Target, a bacterial BrnT family toxin: MEFEWDDEKNERNYLKHGVRFDDAMYVFEGPTIVRPDLRDYGTETRFVTFGHVDGRLLAVVHTWRGNVCRIISARKANKREQRAYHSALLGHAPDSAS

Starting design, a 79-residue minibinder: QTVVVTDAKEVAEGKLVFTVDDKEFEIEYDEDEIDAYVKDDDSSVYFAIKNPDGSYSFELYYTDNNGNDVEVEVIAILQ

A model of the two together, with the target as the first chain:
């Protein structure tokens, strides 16, 4: 998976949220919950992806430019989002080999 | 599922305050590439956009006074 972002936006995001896009790109390495923006305003579709990086649940806002994932923002998930993530992944179905 | 807020206030550059269901919310947003969030452990804002008429649209998740999870689309019109 290829990634891109605006370097100045990465810096502002770090100052505001304490998360670098260079770390946020790893959100896709484990189990994820993805929320698409279903509204059509004639702009490219945005997504929020939830996943763990270094033991912390992150919320990563991104869009697709072809097959390249463009990261727009990243932050730690709040407690509501942590509860929703755990609820959505109750039982962690990925071990379906059994 | 849609709530129109007609008394939203910009309290600082990149900060918007509004009320839904008698709860006051403050969101911070970055107009570059549509990014907004609420600094709160029990609420979430997603997918903020600035509409051509100057209003903002976004999804808001919160807990109502009965403890139920609620999702609404907000259209915020600045005073």
């Amino acid at each position: 998976m290829e990634f891109e972002w605006d370097d100045e936006k990465n810096e502002r995001n770090y100052l505001k949220h304490g998360v670098r896009f260079d770390d946020a790109m790893y959100v896709f390495e484990g189990p994820t919950i993805v929320r698409p923006d279903l509204r059509d305003y004639g702009t490219e579709t945005r997504f929020v992806t939830f996943g763990h990086v270094d033991g912390r649940l992150l919320a990563v806002v991104h869009t697709w430019r072809g097959n390249v994932c463009r990261i727009i923002s990243a932050r730690k998930a709040n407690k509501r989002e942590q509860r929703a993530y755990h609820s959505a992944l109750l039982g962690h179905a990925p071990d379906s080999a059994s | 599922q849609t709530v129109v807020v007609t008394d939203a206030k910009e309290v600082a550059e990149g900060k918007l305050v509004f009320t839904v269901d008698d709860k006051e919310f403050e969101i911070e947003y970055d107009e570059d590439e549509i990014d907004a969030y609420v600094k709160d452990d029990d609420s979430s804002v997603y997918f903020a956009i600035k509409n051509p008429d100057g209003s903002y649209s976004f999804e808001l998740y919160y807990t109502d006074n009965n403890g139920n999870d609620v999702e609404v689309e907000v259209i915020a019109i600045l005073q």

The site is rich in positive charge. The target presents K9, R12 and K16 in one helical stretch and K79, R80 and R83 in another, while its strands offer nonpolar V48, F50 and I72. The binder meets this surface with strands and loops bearing many acidic and several aromatic side chains. All structures and outcomes here are computed, not measured, and may be mistaken.

## Variant 1: Y37R

What does arginine do in place of binder Y37?

Prediction: Binding is about unchanged. The tyrosine lies against target K16, H17 and R75, whereas arginine only grazes K16. The ring's contacts appear dispensable, and the starting design remains the running best.

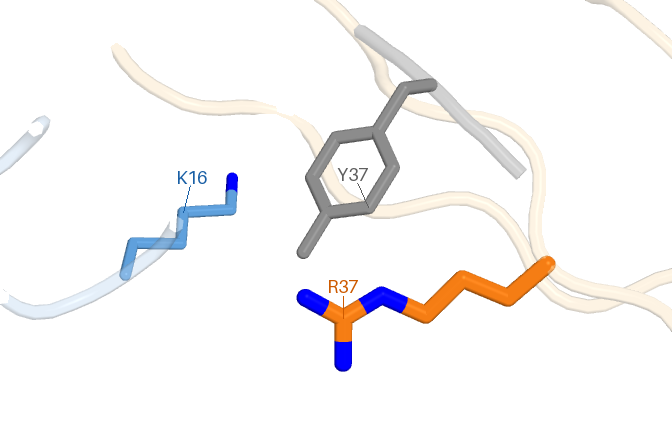
Y37R near target K16, with the old binder overlaid on the new pose; old side chains are gray, new ones orange and target residues blue. Dashes in these pictures mark polar contacts in a single prediction; the text goes by what most predictions agree on, which may be fewer bonds.

## Variant 2: E73Y

How does tyrosine compare with glutamate at binder strand position 73?

Prediction: The two come out about level. Glutamate forms a salt bridge with target R39 and a hydrogen bond with target Y41. Tyrosine rests against R39 and hydrogen-bonds to it, apparently an even trade, and is not kept.

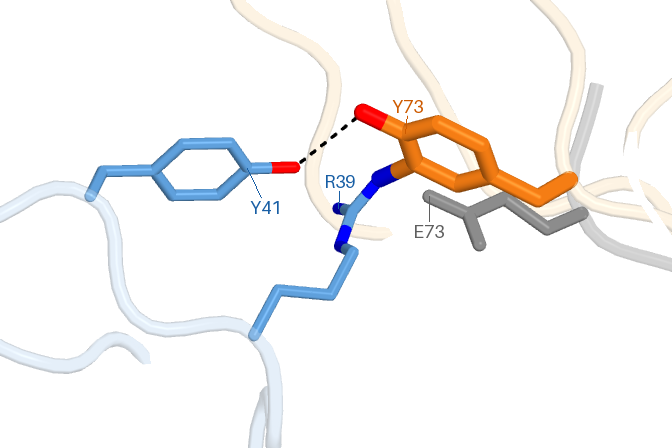
E73Y beside target R39 and Y41.

## Variant 3: Y46S

What happens when binder Y46 becomes serine?

Prediction: This is a far poorer predicted binder. From its strand, the tyrosine contacts target R35, V48, F50 and E81 and hydrogen-bonds to E81. With serine, no reliable binding arrangement emerges, probably because so short a side chain cannot cover the nonpolar patch.

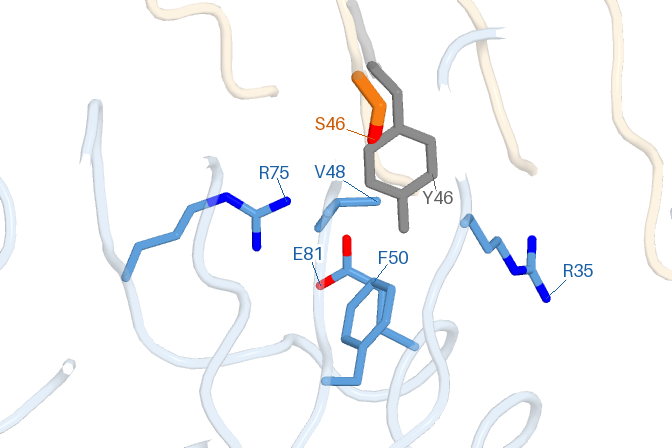
Y46S with target R35, V48, F50, R75 and E81.

## Variant 4: Y37Q, D42E, S44E

What follows from glutamine at binder position 37 and glutamates at 42 and 44?

Prediction: The variant comes out behind. Q37 only brushes target H17 and R75. E42 keeps the salt bridge to target R83 but loses a backbone hydrogen bond to target R80.

Binder S44 hydrogen-bonds to target N78 and E81; E44 instead forms salt bridges with target R35 and R80 while bringing its negative charge close to E81. Binder D30 also loses its bridges to target K9 and R12. Repulsion may contribute, but no single replacement can be blamed.

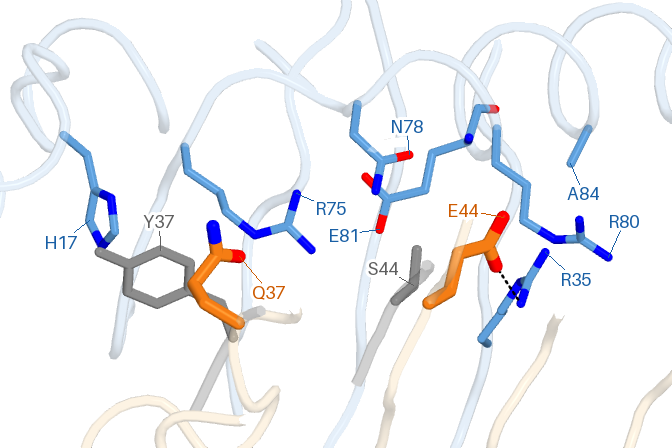
S44E and Y37Q among target H17, R35, R75, N78, R80 and E81.

## Variant 5: S43A, Y46V, F47G

How does the binder fare with smaller residues at 43, 46 and 47?

Prediction: It is predicted to bind far more weakly. A43 retains the backbone hydrogen bond to target N78, but V46 and G47 make no lasting contact, and the binder shifts. Gone are the Y46 contacts and those of binder loop residue F47, which nestles against target R35, P36, D37, R46, F47 and V48. Losing the rings is the likely cause, in line with Y46S, though F47G is not tested alone.

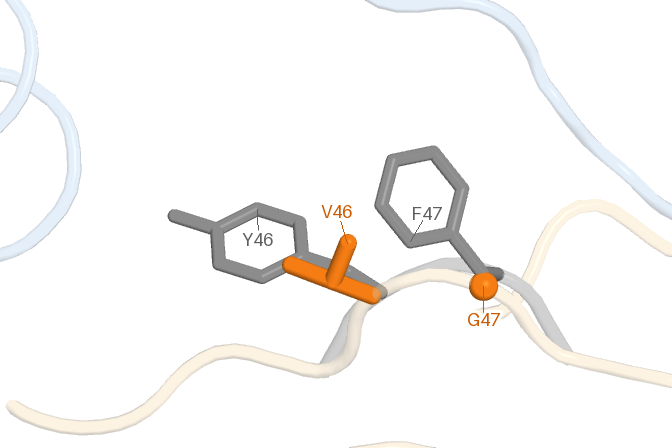
F47G and Y46V, with the old binder overlaid on the new pose.

## Variant 6: E33P, Y61R, Y62F

What comes of proline at binder loop position 33, with arginine and phenylalanine at strand positions 61 and 62?

Prediction: Together they give a predicted gain, and this becomes the running best. P33 gives up a salt bridge to target R70, stays against target I72, and adds packing and a backbone hydrogen bond with target K9. R61 loses a hydrogen bond to target R35 and puts like charge near it, while F62 loses a backbone hydrogen bond to target R80. Proline may steady the loop enough to outweigh these costs, but the replacements are not separated.

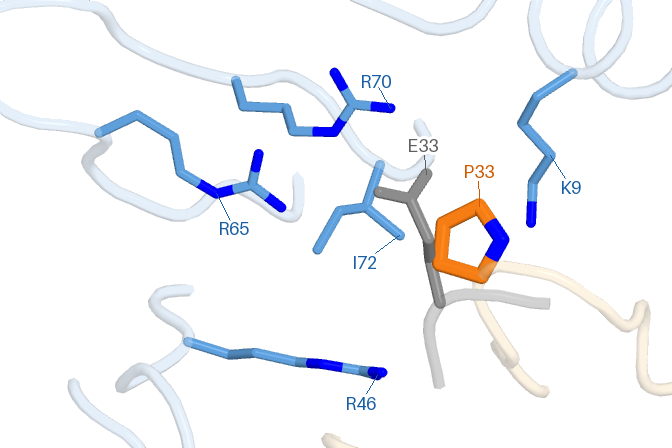
E33P with target K9, R46, R65, R70 and I72.

## Variant 7: D30W

What is the effect of tryptophan at binder strand position 30?

Prediction: It is predicted to destabilize the complex greatly. Aspartate forms salt bridges with target K9 and R12. Tryptophan spreads over target K9, R12, N13, K16 and H17, but the bridges vanish, as do the backbone hydrogen bonds from binder D32 and P33. Charge pairing seems worth more here than added surface.

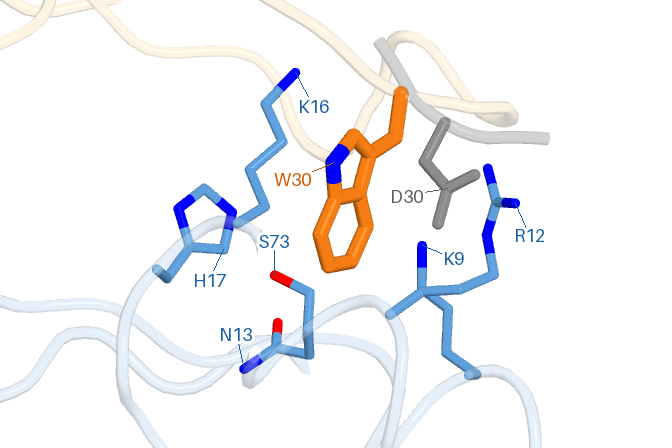
D30W with target K9, R12, N13, K16 and H17.

## Variant 8: I34R, D35L, F62L

What if the binder takes arginine at 34 and leucines at 35 and 62?

Prediction: The predicted loss is large. In the running best, the I34 backbone hydrogen-bonds to target R46, D35 hydrogen-bonds to target S73, and F62 skims target R80. The variant cannot be placed with confidence, so its contacts offer no explanation. Adding positive charge and removing negative charge may suit this basic site poorly.

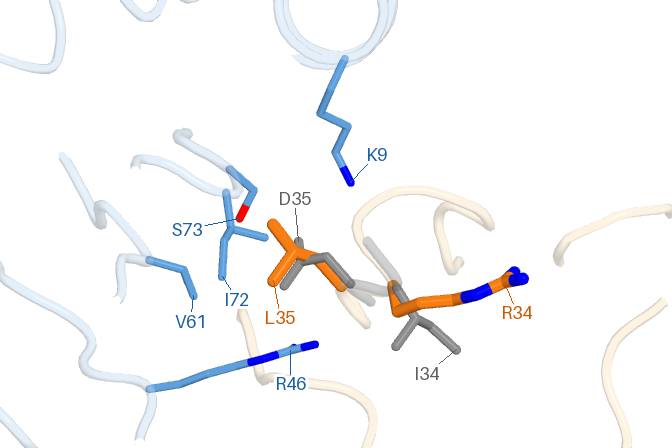
D35L and I34R, overlaid on the earlier pose, near target K9, R46, I72 and S73.

## Variant 9: Y29F, P33D, D69A

How do phenylalanine at binder position 29, aspartate at 33 and alanine at 69 combine?

Prediction: They fall far behind the running best. Y29 has only a glancing contact with target K16, but P33 sits against target K9 and I72, and D69 pairs with target R80. The variant has no dependable pose. Losing the proline or the salt bridge could matter, though their shares are unknown.

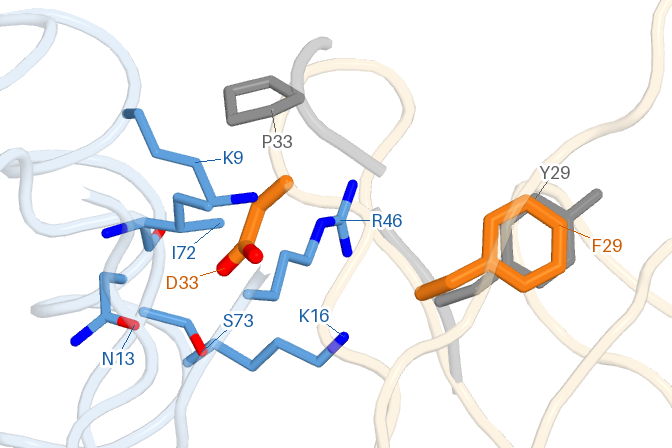
P33D and Y29F, overlaid on the earlier pose, near target K9, K16 and I72.

## Variant 10: D35S

What does serine do at binder strand position 35?

Prediction: The variant is predicted to bind far more tightly and becomes the running best. Aspartate touches and hydrogen-bonds to target S73; serine bonds to target K9 instead. Binder D30 now also leans on target R12, and binder F47 regains contact with target R35, although binder D41 loses a hydrogen bond to the target K79 backbone. A small, neutral polar residue may let the surrounding interface seat better.

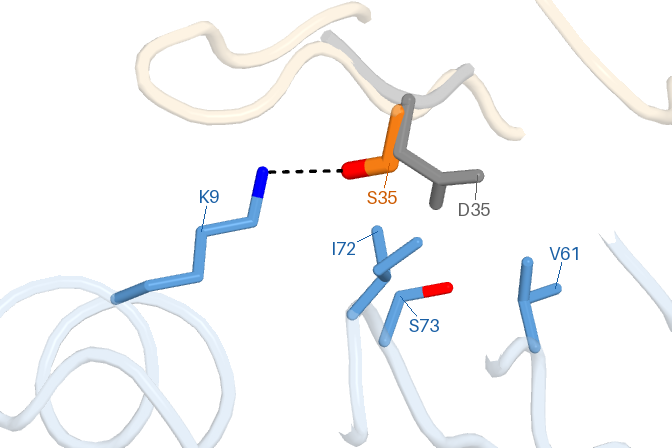
D35S with target K9, V61, I72 and S73.

## Variant 11: S44Q

How does glutamine compare with serine at binder strand position 44?

Prediction: Glutamine makes a much poorer predicted binder. Serine hydrogen-bonds to target N78 and E81, while the glutamine variant finds no convincing placement. Since glutamine is neutral, length may be the difficulty, which would also fit the variant containing S44E.

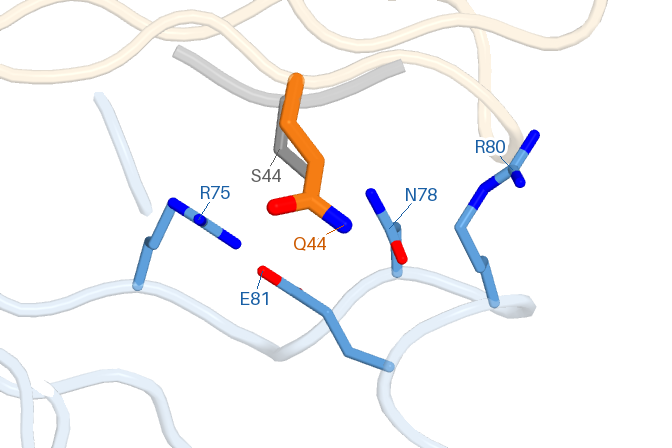
S44Q with target R75, N78, R80 and E81.

## Variant 12: I34F

What changes with an aromatic ring at binder loop position 34?

Prediction: Predicted binding hardly moves, and isoleucine stays. Both residues hydrogen-bond to target R46 through the backbone, which probably explains why either nonpolar side chain serves.

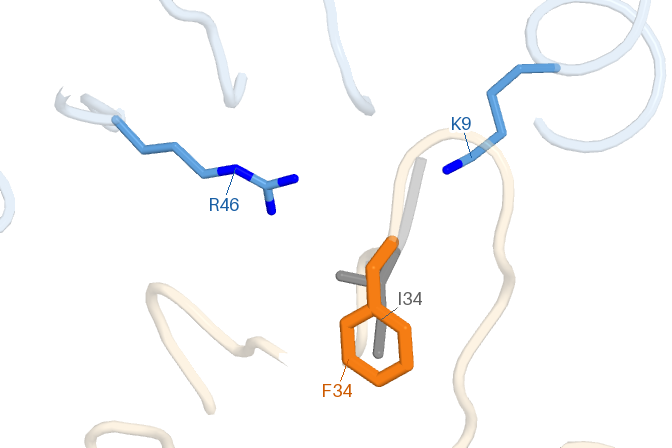
I34F near target K9 and R46.

## Variant 13: F58Y

What does adding a hydroxyl to binder F58 do?

Prediction: It brings a large predicted loss. This strand residue only just reaches target R39, and tyrosine makes no consistent target contact, so the local contacts do not explain the result. Elsewhere, binder D30 switches its salt bridge from target R12 to K16, and binder E31 pairs with R12, suggesting an indirect effect.

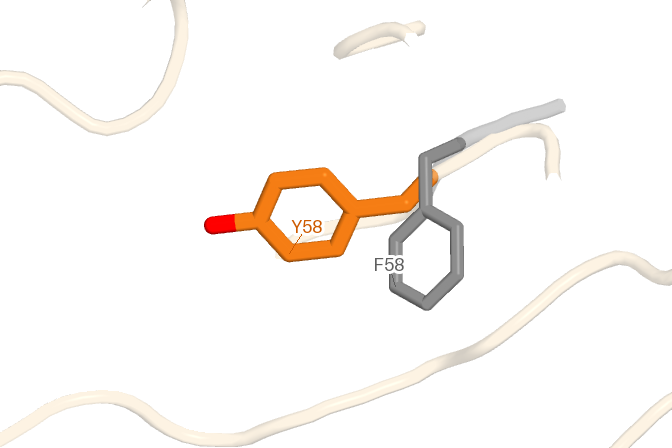
F58Y, with the old binder overlaid on the new pose.

## Variant 14: D41P

How does proline fare at binder loop position 41?

Prediction: The variant is predicted to bind more weakly. D41 lies against target K79 and shares a backbone-to-backbone hydrogen bond with target R80. Proline merely brushes target N78 and K79, and binder D40 loses its backbone bond to N78. Proline has no backbone NH and restricts the chain's shape, either of which could disrupt this bonding.

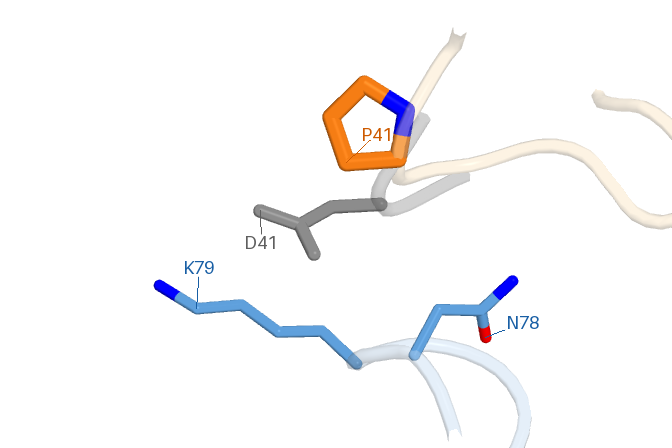
D41P beside target N78 and K79.

## Variant 15: R61E

What does reversing the charge at binder position 61 do?

Prediction: The result is roughly a tie, so arginine stays. Arginine rests against target R35 despite their like charges, while glutamate forms salt bridges with target R35 and R80. Binder E71 also gains a bridge to R35, but binder E59 comes near the like-charged target D37. The new pairs may only repay such repulsion and the cost of shedding water.

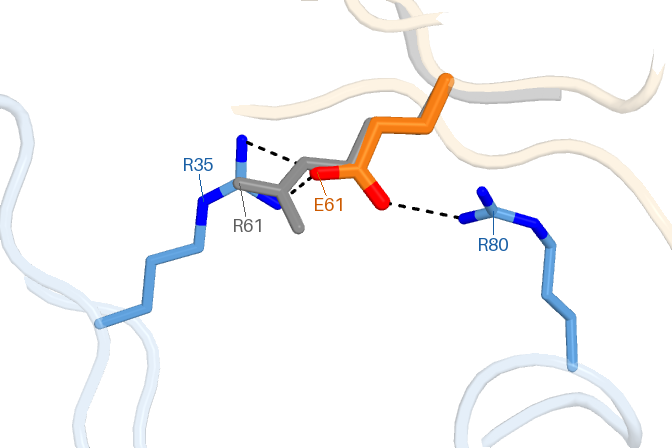
R61E with target R35 and R80.

## Variant 16: D32L, S35N, D40A

What results from leucine at binder position 32, asparagine at 35 and alanine at 40?

Prediction: The combination comes out far behind. In the running best, the D32 and D40 backbones hydrogen-bond to target R12 and N78 respectively, and S35 bonds to target K9. The variant's pose is too uncertain to interpret. Reduced negative charge and a larger residue at 35 are both possible causes.

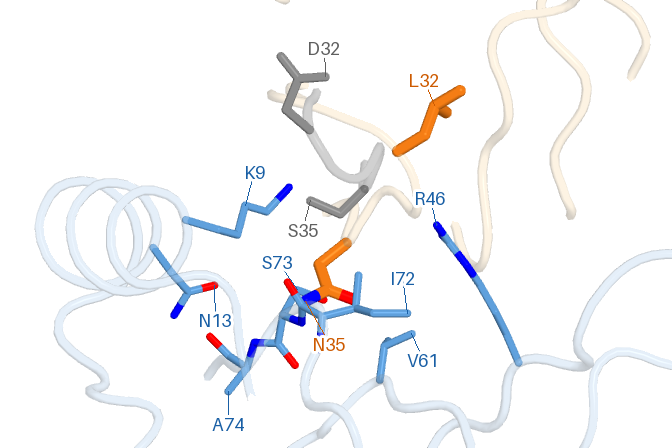
S35N and D32L, overlaid on the earlier pose, near target K9, N13, I72 and S73.

## What the target wants

The overall best is variant 10, a far better predicted binder than the start, with a confidently modelled interface. It carries E33P, D35S, Y61R and Y62F.

Final sequence: QTVVVTDAKEVAEGKLVFTVDDKEFEIEYDEDPISAYVKDDDSSVYFAIKNPDGSYSFELRFTDNNGNDVEVEVIAILQ

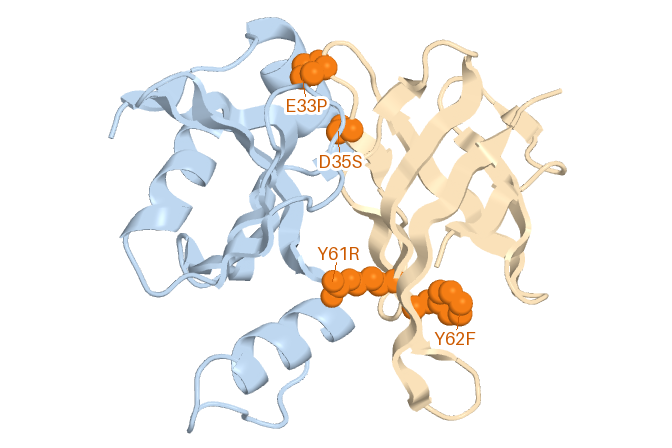
The final complex, with the target pale blue, the binder pale orange and side chains that differ from the start as orange spheres.

The predictions favor an aromatic center, with binder Y46 covering target V48 and F50 and bonding to E81. Binder F47 packs beside it, though its importance is less directly tested. Around them, small polar residues do best: binder S35 toward target K9, and binder S44 toward target N78 and E81. The predictions also favor an acid at binder position 30 for target K9 and R12, and a backbone at 41 that can bond to target R80. Binder P33 looks useful, but is supported only in combinations.

Binder positions 34, 37, 61 and 73 each tolerate the single replacement tried, and extra salt bridges do not guarantee a predicted gain. In the binder, the predictions argue against shrinking Y46, lengthening S44, trading D30 for a bulky ring, placing proline at 41 or adding a hydroxyl to F58.